# Reading the binding site on a HicB-like antitoxin, one substitution at a time

A histidine on a target helix, shoulder to shoulder with a phenylalanine, is the most distinctive feature of this site. Around it lie a few small nonpolar residues, a strand rich in acids, and a lone arginine beside a flexible loop. The target is a HicB-like antitoxin domain-containing protein from a Patescibacteria group bacterium, and the binder is a 92-residue minibinder. Nothing here was measured in the laboratory: the structures and the binding effects alike are computational predictions.

Target sequence: MNKKKILNYLIIIEPDERTGTDEPCFSVYCPILGLADSGDTIEEAMANMTELIKFHLESLSKEGEPIPIEKPEKGIIGTLQVPLPKLAKLIPA

Starting binder sequence: MKEEAIRLIEEIIELADEAQSADFEEKVEIFEEMLEKVEELMELLPDDGFLQEVRYMAKKLADKPDQSKRFDRVTLAQIAHLLRRIKRKLKQ

In silico complex, binder last:
């Protein structure tokens, strides 16, 4: 892997449903670029997002616009496990 | 020329906003109309880099309208965003 020629972008992948059929799929979102894509598998969604990001960066370059980049000191992404309270009622998010 | 392009941009943005709250059957029709108008706009602005990206996204929506609600929402918003950037450039 070559140094300084590779940009890293945070993506968020979620289970989702096809609009018309409700069949399962995955959506993928790149927050810093404001881009979304989808796929039947996580791998397909990631590949589609990769191509979309490449297109977007080429568009920005063609227009003379700066390319946003992720900054490592911006924050930490992680998950936490917390106990379920007694008598809890859960709702979908 | 520039006024015609701006009018088309405004029409496409209106279609994108309309699609945000449309049901599936309406979305399919709106996506097809959006792509048609984007291709008309490309005849007026053939070398605009953001418009080429808009066309790419509009084609994905029209070719496969059953993607997902999150995909639709974000993609329609990005189309409108890029079109507003093109409009600002035309007015300078």
């Amino acid at each position: 892997m070559n140094k300084k020629k590779i940009l890293n972008y945070l993506i968020i992948i979620e289970p989702d449903e096809r609009t018309g059929t409700d069949e399962p799929c995955f959506s993928v979102y790149c927050p810093i670029l404001g881009l979304a894509d989808s796929g039947d598998t996580i791998e397909e969604a990631m590949a589609n997002m990769t191509e979309l990001i490449k297109f977007h960066l080429e568009s920005l370059s063609k227009e003379g616009e700066p390319i946003p980049i992720e900054k490592p000191e911006k924050g930490i992404i992680g998950t936490l496990q917390v106990p379920l309270p007694k008598l809890a009622k859960l709702i979908p998010a | 020329m520039k006024e015609e392009a701006i009018r088309l941009i405004e029409e496409i943005i209106e279609l994108a906003d309309e699609a945000q709250s449309a049901d599936f059957e309406e979305k399919v029709e709106i996506f097809e109309e959006m792509l048609e108008k984007v291709e008309e706009l490309m005849e007026l602005l053939p070398d605009d880099g953001f418009l080429q990206e808009v066309r790419y996204m509009a084609k994905k929506l029209a070719d496969k309208p059953d993607q997902s609600k999150r995909f639709d929402r974000v993609t329609l918003a990005q189309i409108a965003h890029l079109l507003r950037r093109i409009k600002r450039k035309l007015k300078q």

The histidine is His56, and its neighbor is Phe55. In the starting model, the binder's helix 3 lies over them, with Glu53 hydrogen-bonded to His56 and Ser59 of the target. The binder's helix 4 runs past the target's Tyr29, Leu35, Ala36 and Asp37. The loop between these helices reaches the target's Asp16 and Thr19. This starting design is the first baseline.

## 1. Gln78Leu

If you make Gln78Leu in this binder, predicted binding to the target goes down. Gln78 sits on helix 4 and rests against the target's Leu35. With leucine there, the model no longer places the residue reliably, so the contacts cannot explain the loss. The baseline keeps its glutamine.

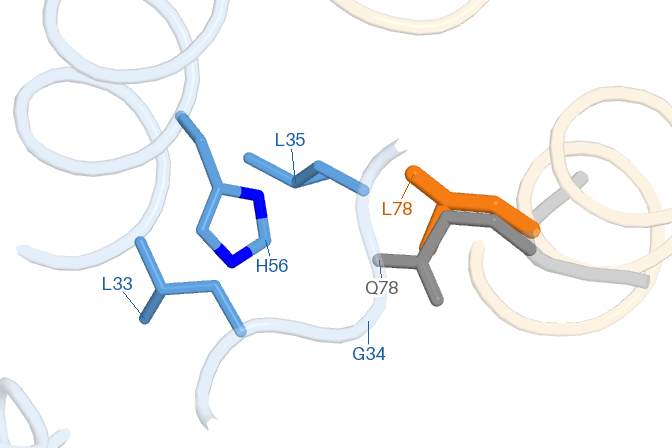
Close-up of Gln78Leu in the binder, with the old side chain gray, the new one orange, and the target's Leu33, Gly34, Leu35 and His56 blue. In every panel, a dashed line is a polar contact in that particular model; some don't hold up in repeat predictions, and the text doesn't count them.

## 2. Glu53Asp

Incorporating Glu53Asp is predicted not to alter affinity appreciably. On helix 3, Glu53 touches the target's Phe55, His56 and Ser59 and hydrogen-bonds to the last two. Aspartate keeps the bond to His56 but loses the one to Ser59 and the contact with Phe55. Nearby, the binder's Phe50 also gives up Ser59 and Leu60. The retained negative charge probably preserves enough of the interaction, although the side chain is shorter. The baseline is unchanged.

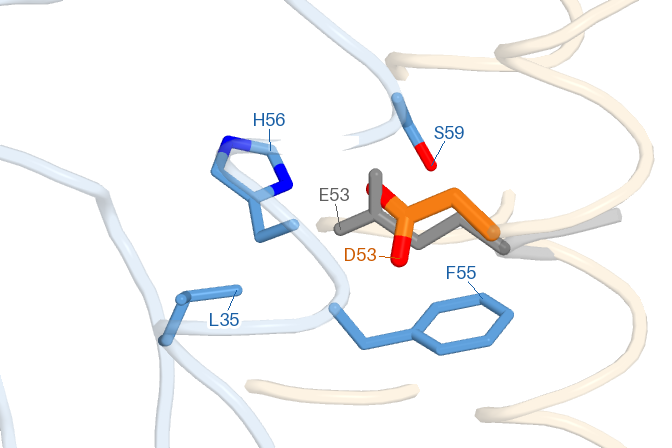
Close-up of Glu53Asp in the binder, with the target's Leu35, Phe55, His56 and Ser59.

## 3. Glu53Pro

All told, the Glu53Pro mutant is predicted to bind the target more weakly. The starting glutamate holds His56 and Ser59 through hydrogen bonds, whereas the proline cannot be placed with any certainty. A likely reason is that proline is nonpolar and has no charged group with which to replace those bonds. Glu53 stays in the baseline.

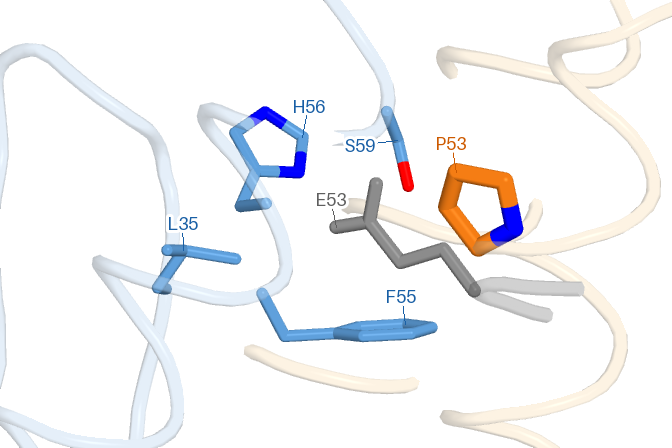
Close-up of Glu53Pro in the binder, with the target's Leu35, Phe55, His56 and Ser59.

## 4. Lys64Arg

Should the binder carry Lys64Arg, its affinity for the target is expected to hold steady. Lys64 lies in the loop before helix 4, near the target's Arg18, where two positive charges face each other. Arginine makes closer contact with Arg18 but is just as positive, which probably explains why little changes. The lysine remains.

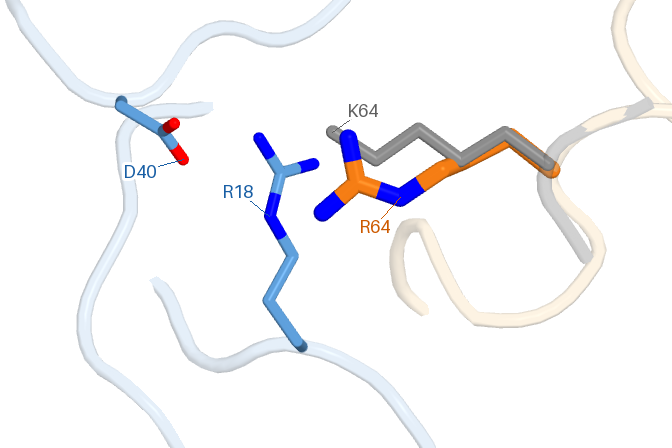
Close-up of Lys64Arg in the binder, with the target's Arg18 and Asp40.

## 5. Phe71Met

Introducing Phe71Met is predicted to raise binding to the target by a large margin. On helix 4, Phe71 packs against the target's Ala36 and Asp37; Met71 shifts toward Asp37 and Ser38. In the adjoining loop, Gln67 gains a backbone-to-backbone hydrogen bond with Thr19, and Ser68 gains one to Ser27. Methionine's slimmer, more flexible side chain may fit here better than a rigid ring, though these modest changes hardly account for so large an effect. Met71 enters the baseline.

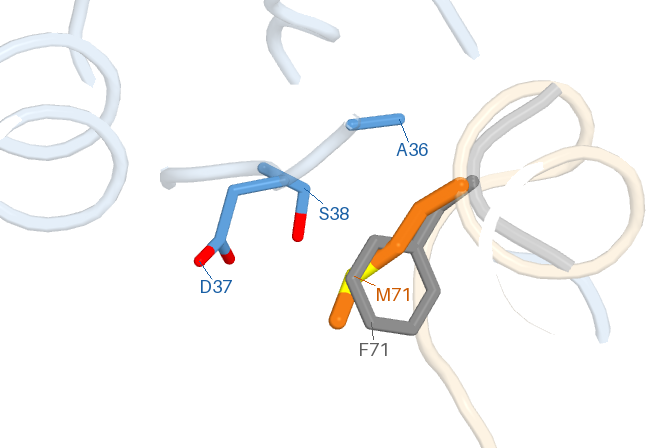
Close-up of Phe71Met in the binder, with the target's Ala36, Asp37 and Ser38.

## 6. Ser68Asn

If you make Ser68Asn in this binder, predicted binding to the target goes down sharply. Ser68, in the loop, packs on the target's Asp16 and hydrogen-bonds to Ser27. Asparagine still touches Asp16 and reaches Cys25, but the bond to Ser27 is gone. Next door, Lys69 loses its salt bridge and backbone pairing with Glu17, and the backbone of Arg70 lets go of Asp16. A new salt bridge from Arg70 to Asp16 evidently does not compensate. The larger side chain probably disturbs a snug stretch of loop. Ser68 is retained.

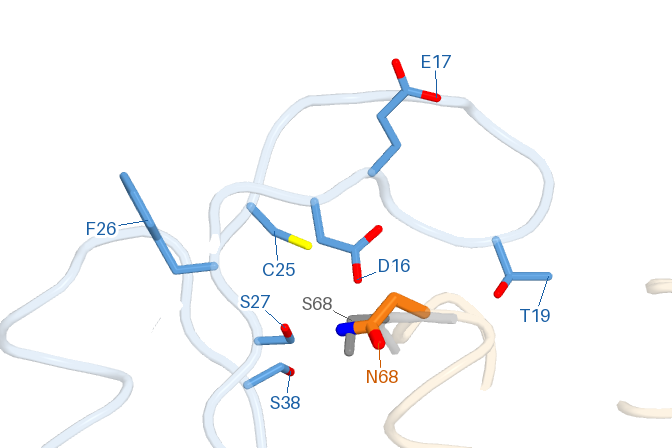
Close-up of Ser68Asn in the binder, with the target's Asp16, Glu17, Thr19, Cys25, Phe26, Ser27 and Ser38.

## 7. Glu53Ala + Asp66Asn

Incorporating Glu53Ala + Asp66Asn is predicted to reduce affinity severely. Glu53 had hydrogen bonds to His56 and Ser59, and alanine only grazes that surface. In the loop, the side chain of Asp66 packs on Arg18 and hydrogen-bonds to the backbone of Thr19 and Gly20; asparagine loses those bonds. The binder's Asp47 and Gly49 also lose backbone bonds to Lys62 and Ser59. Both substitutions remove a negative charge, which may be part of the problem, but the pair alone cannot divide the blame. Neither is carried forward.

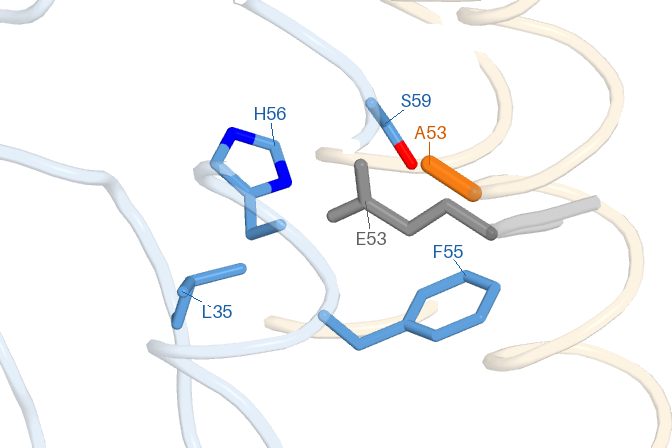
Close-up of Glu53Ala in the binder, with the target's Leu35, Phe55, His56 and Ser59.

## 8. Asp66Asn

All told, the Asp66Asn mutant is predicted to bind the target more weakly. Here the loop substitution stands alone, and asparagine again gives up the side-chain bonds to the backbone of Thr19 and Gly20, keeping only loose contact with Arg18, Thr19 and Thr21. Ser68 also loses its bond to Ser27. The missing negative charge beside Arg18 is a plausible cause. The predicted loss is smaller than for the preceding pair, which suggests that Glu53Ala contributed there too. Asp66 stays.

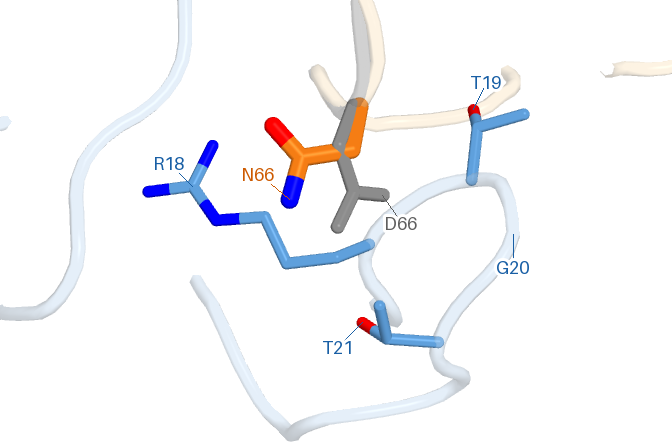
Close-up of Asp66Asn in the binder, with the target's Arg18, Thr19, Gly20 and Thr21.

## 9. Asp48Tyr + Ser68His

Should the binder carry Asp48Tyr + Ser68His, its affinity for the target is expected to fall. Asp48 sits in a loop near the target's Glu63, two negative charges close together; tyrosine ends the clash but makes little contact. His68 trades Asp16 and Ser27 for a hydrogen bond to Ser38. Asp66 gains a salt bridge with Arg18, while Asp47 and Gly49 lose backbone bonds to Lys62 and Ser59. The bulk of histidine may be unwelcome in the loop, but the two substitutions cannot be separated. The baseline is unchanged.

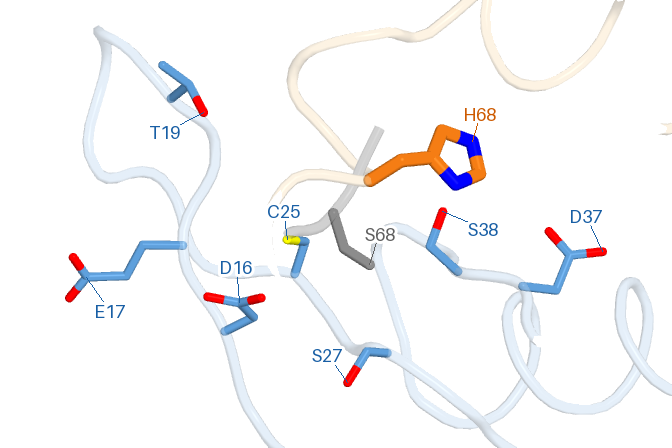
Close-up of Ser68His in the binder, with the target's Asp16, Glu17, Thr19, Cys25, Ser27, Asp37 and Ser38.

## 10. Asp48Asn + Glu53Phe

Introducing Asp48Asn + Glu53Phe is predicted to raise binding to the target by a large margin. Asn48 removes a negative charge near Glu63 without gaining much contact. Phe53 gives up the hydrogen bonds to His56 and Ser59 and instead packs across Leu35, Leu52, Phe55 and His56. Leu82 of the binder now reaches His56 as well, and Met71 touches Ala36. A large aromatic side chain plausibly suits this mostly nonpolar patch, though the two substitutions were not tested apart. Both join the baseline.

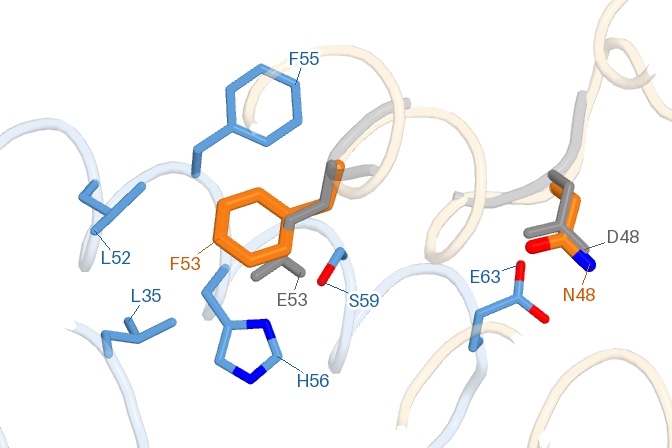
Close-up of Glu53Phe and Asp48Asn in the binder, with the target's Leu35, Leu52, Phe55, His56, Ser59 and Glu63.

## 11. Val28Ala

If you make Val28Ala in this binder, predicted binding to the target stays put. Residue 28 is on helix 2 and has no lasting contact with the target as either valine or alanine. Trimming a side chain that the target does not feel would be expected to matter little. Val28 remains.

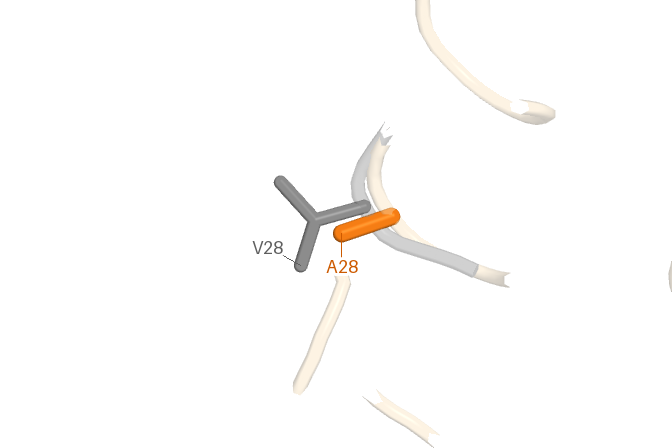
Close-up of Val28Ala in the binder, with no target residue near enough to be drawn.

## 12. Asp72Val

Incorporating Asp72Val is predicted to boost affinity clearly. On helix 4, Asp72 hydrogen-bonds to the target's Thr19, and valine only brushes it. Other parts of the binder fill in: Lys27 packs on Thr19, while Asp66 packs on Arg18 and regains its side-chain bond to the backbone of Thr19. Gln78 loses a bond to the backbone of Leu33. Removing one negative charge may let the neighboring residues settle better, but the contacts explain the gain only in part. Val72 is carried forward.

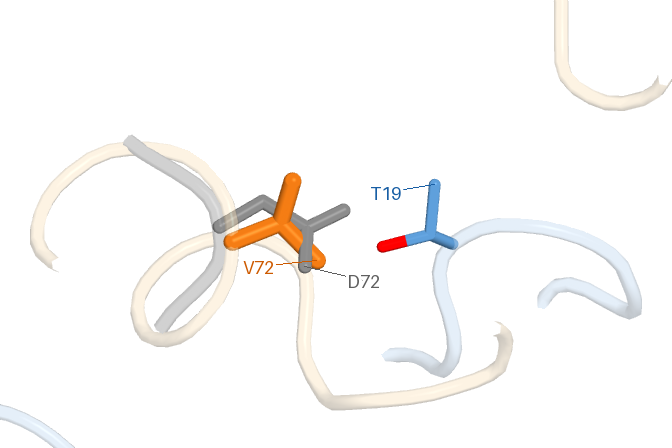
Close-up of Asp72Val in the binder, with the target's Thr19.

## 13. Gln78Arg

All told, the Gln78Arg mutant is predicted to bind the target no differently. Gln78 packs on Leu35; arginine does the same and adds hydrogen bonds to His56 and the backbone of Leu33. Those extra bonds bring no predicted benefit, perhaps because burying a charged group has its own cost. The baseline keeps Gln78.

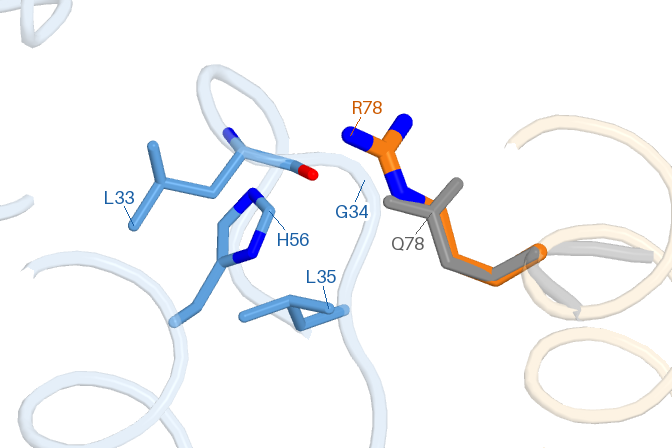
Close-up of Gln78Arg in the binder, with the target's Leu33, Gly34, Leu35 and His56.

## 14. Pro65Ala

Should the binder carry Pro65Ala, its affinity for the target is expected to hold steady. This loop residue skims Thr19 with either side chain. Both are small and nonpolar, so a similar result is unsurprising. Pro65 stays.

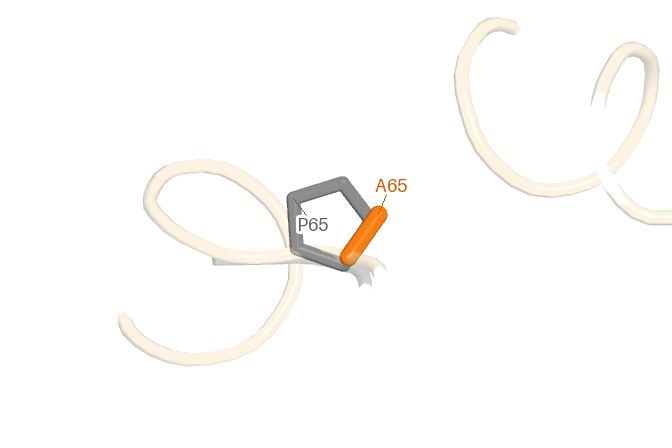
Close-up of Pro65Ala in the binder, with no target residue near enough to be drawn.

## 15. Val74Glu + Lys89Arg

Introducing Val74Glu + Lys89Arg is predicted to leave binding to the target intact. On helix 4, Val74 packs on Tyr29, Leu35 and Ala36; glutamate keeps all but Leu35. Farther along, Arg89 retains the salt bridges to Glu63 and Glu65 and adds a bond to the backbone of Glu63. The preserved positive charge probably helps at 89, but a small loss at one site could be hidden by a gain at the other. Neither substitution is adopted.

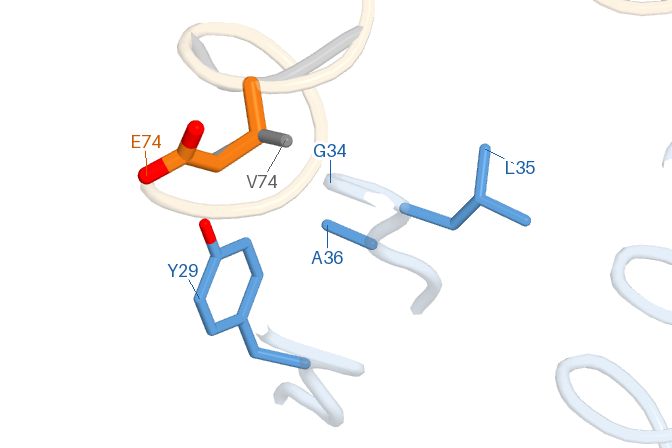
Close-up of Val74Glu in the binder, with the target's Tyr29, Gly34, Leu35 and Ala36.

## 16. Phe24Tyr

If you make Phe24Tyr in this binder, predicted binding to the target stays put. From helix 2, both residues pack on Thr19 and Gly20. The aromatic ring is common to both, and the added hydroxyl finds no new partner, which is likely why nothing shifts. Phe24 remains.

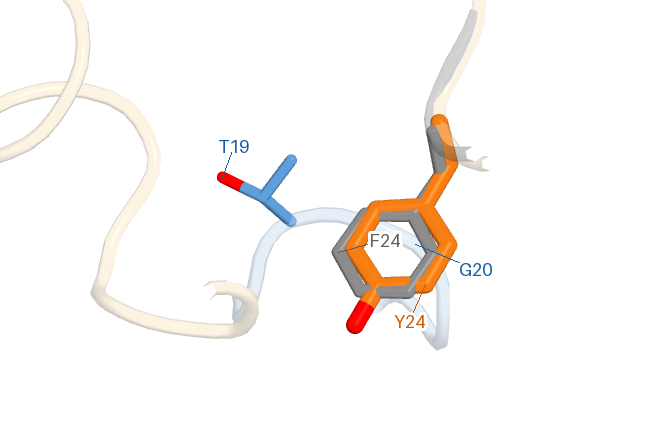
Close-up of Phe24Tyr in the binder, with the target's Thr19 and Gly20.

## 17. Phe53Met + Lys89His

Incorporating Phe53Met + Lys89His is predicted not to alter affinity appreciably. Met53 covers the same four target residues as Phe53: Leu35, Leu52, Phe55 and His56. His89 loses the salt bridges to Glu63 and Glu65, and Asp66 loses side-chain bonds to the backbone of Thr19 and Gly20. Methionine is also large and nonpolar, so it probably serves the patch about as well, though the pairing leaves room for offsetting effects. The baseline is unchanged.

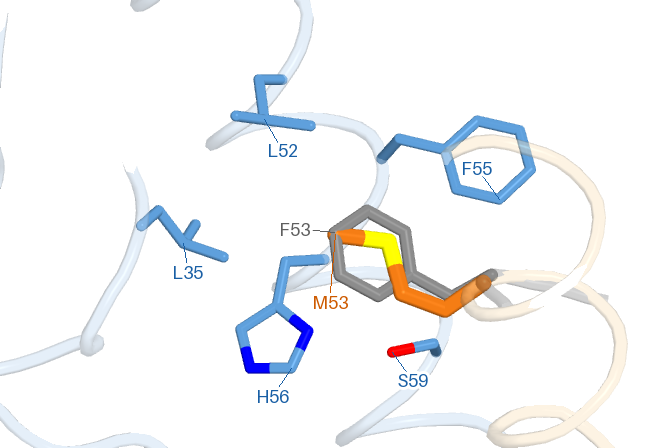
Close-up of Phe53Met in the binder, with the target's Leu35, Leu52, Phe55, His56 and Ser59.

## 18. Lys64Arg

All told, the Lys64Arg mutant is predicted to bind the target no differently, now in the improved baseline as in the starting design. The positive charge still faces Arg18. Asp66 loses its side-chain bonds to the backbone of Thr19, Gly20 and Thr21 in this model, yet the prediction does not suffer. Swapping one positive charge for another probably explains the small effect, but not why those losses cost nothing. Lys64 stays.

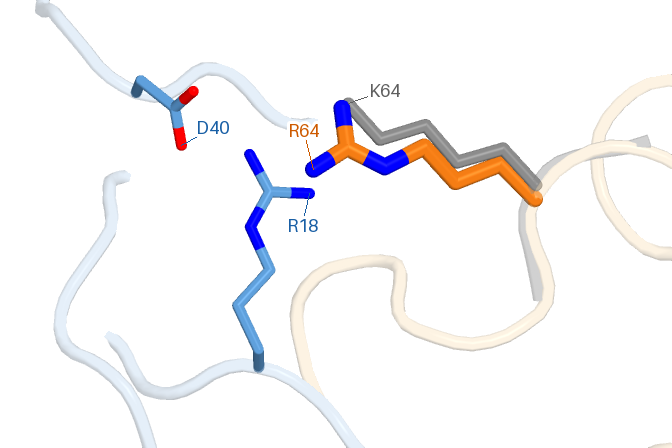
Close-up of Lys64Arg in the binder, with the target's Arg18 and Asp40.

## 19. Met71Ile

Should the binder carry Met71Ile, its affinity for the target is expected to fall. Met71 packs on Ala36 and Asp37, and isoleucine touches those two plus Ser27 and Ser38. More contact does not mean a better prediction here. Lys27 lets go of Thr19, and Asp66 loses bonds to Arg18 and Thr19. Isoleucine's branched, stiffer side chain may fit less easily than methionine's. Met71 is kept.

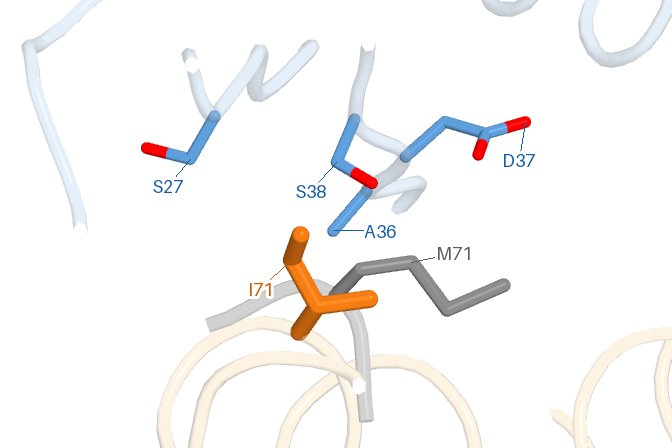
Close-up of Met71Ile in the binder, with the target's Ser27, Ala36, Asp37 and Ser38.

## The best design

The overall best is the mutant that gained Asp72Val, which also carries Phe71Met, Asp48Asn and Glu53Phe. It is predicted to bind far more strongly than the starting design.

Final binder sequence: MKEEAIRLIEEIIELADEAQSADFEEKVEIFEEMLEKVEELMELLPDNGFLQFVRYMAKKLADKPDQSKRMVRVTLAQIAHLLRRIKRKLKQ

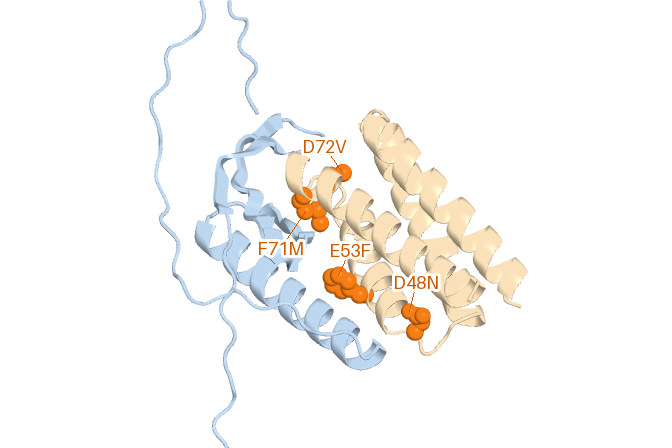
The whole final complex, with the target pale blue, the binder pale orange, and the side chains that differ from the start shown as orange spheres.

## What this target wants from a binder

The predictions favor a large nonpolar side chain at binder position 53, over the target's Leu35, Leu52, Phe55 and His56. Phenylalanine and methionine look equivalent there, although each arrived with a second substitution. Proline is disfavored, and alanine looks poor, with the caveat that it was tried only alongside Asp66Asn.

At position 71, facing Ala36 and Asp37, they favor flexible methionine over both phenylalanine and isoleucine. In the loop, they favor a negatively charged aspartate at 66, near Arg18 and Thr19, and a small serine at 68, near Asp16 and Ser27. Asparagine is costly at both; histidine at 68 is suspect, having been tested only with Asp48Tyr. At 72, valine is preferred to aspartate, even at the price of a hydrogen bond.

Position 78, against Leu35, accepts glutamine or arginine but not leucine. Positions 24, 28, 64 and 65 tolerate the similar or smaller residues tried, and 74 and 89 seem tolerant too, though only in paired tests. The target's acids are met by binder Lys60 at Asp37, Lys69 at Glu17 and Asp22, Arg70 at Glu14, and Arg85 at Glu65. Positive charge makes sense at those four positions, but none was varied. What to avoid, then, is bulk at 68, loss of charge at 66, and judging a substitution by its number of contacts alone.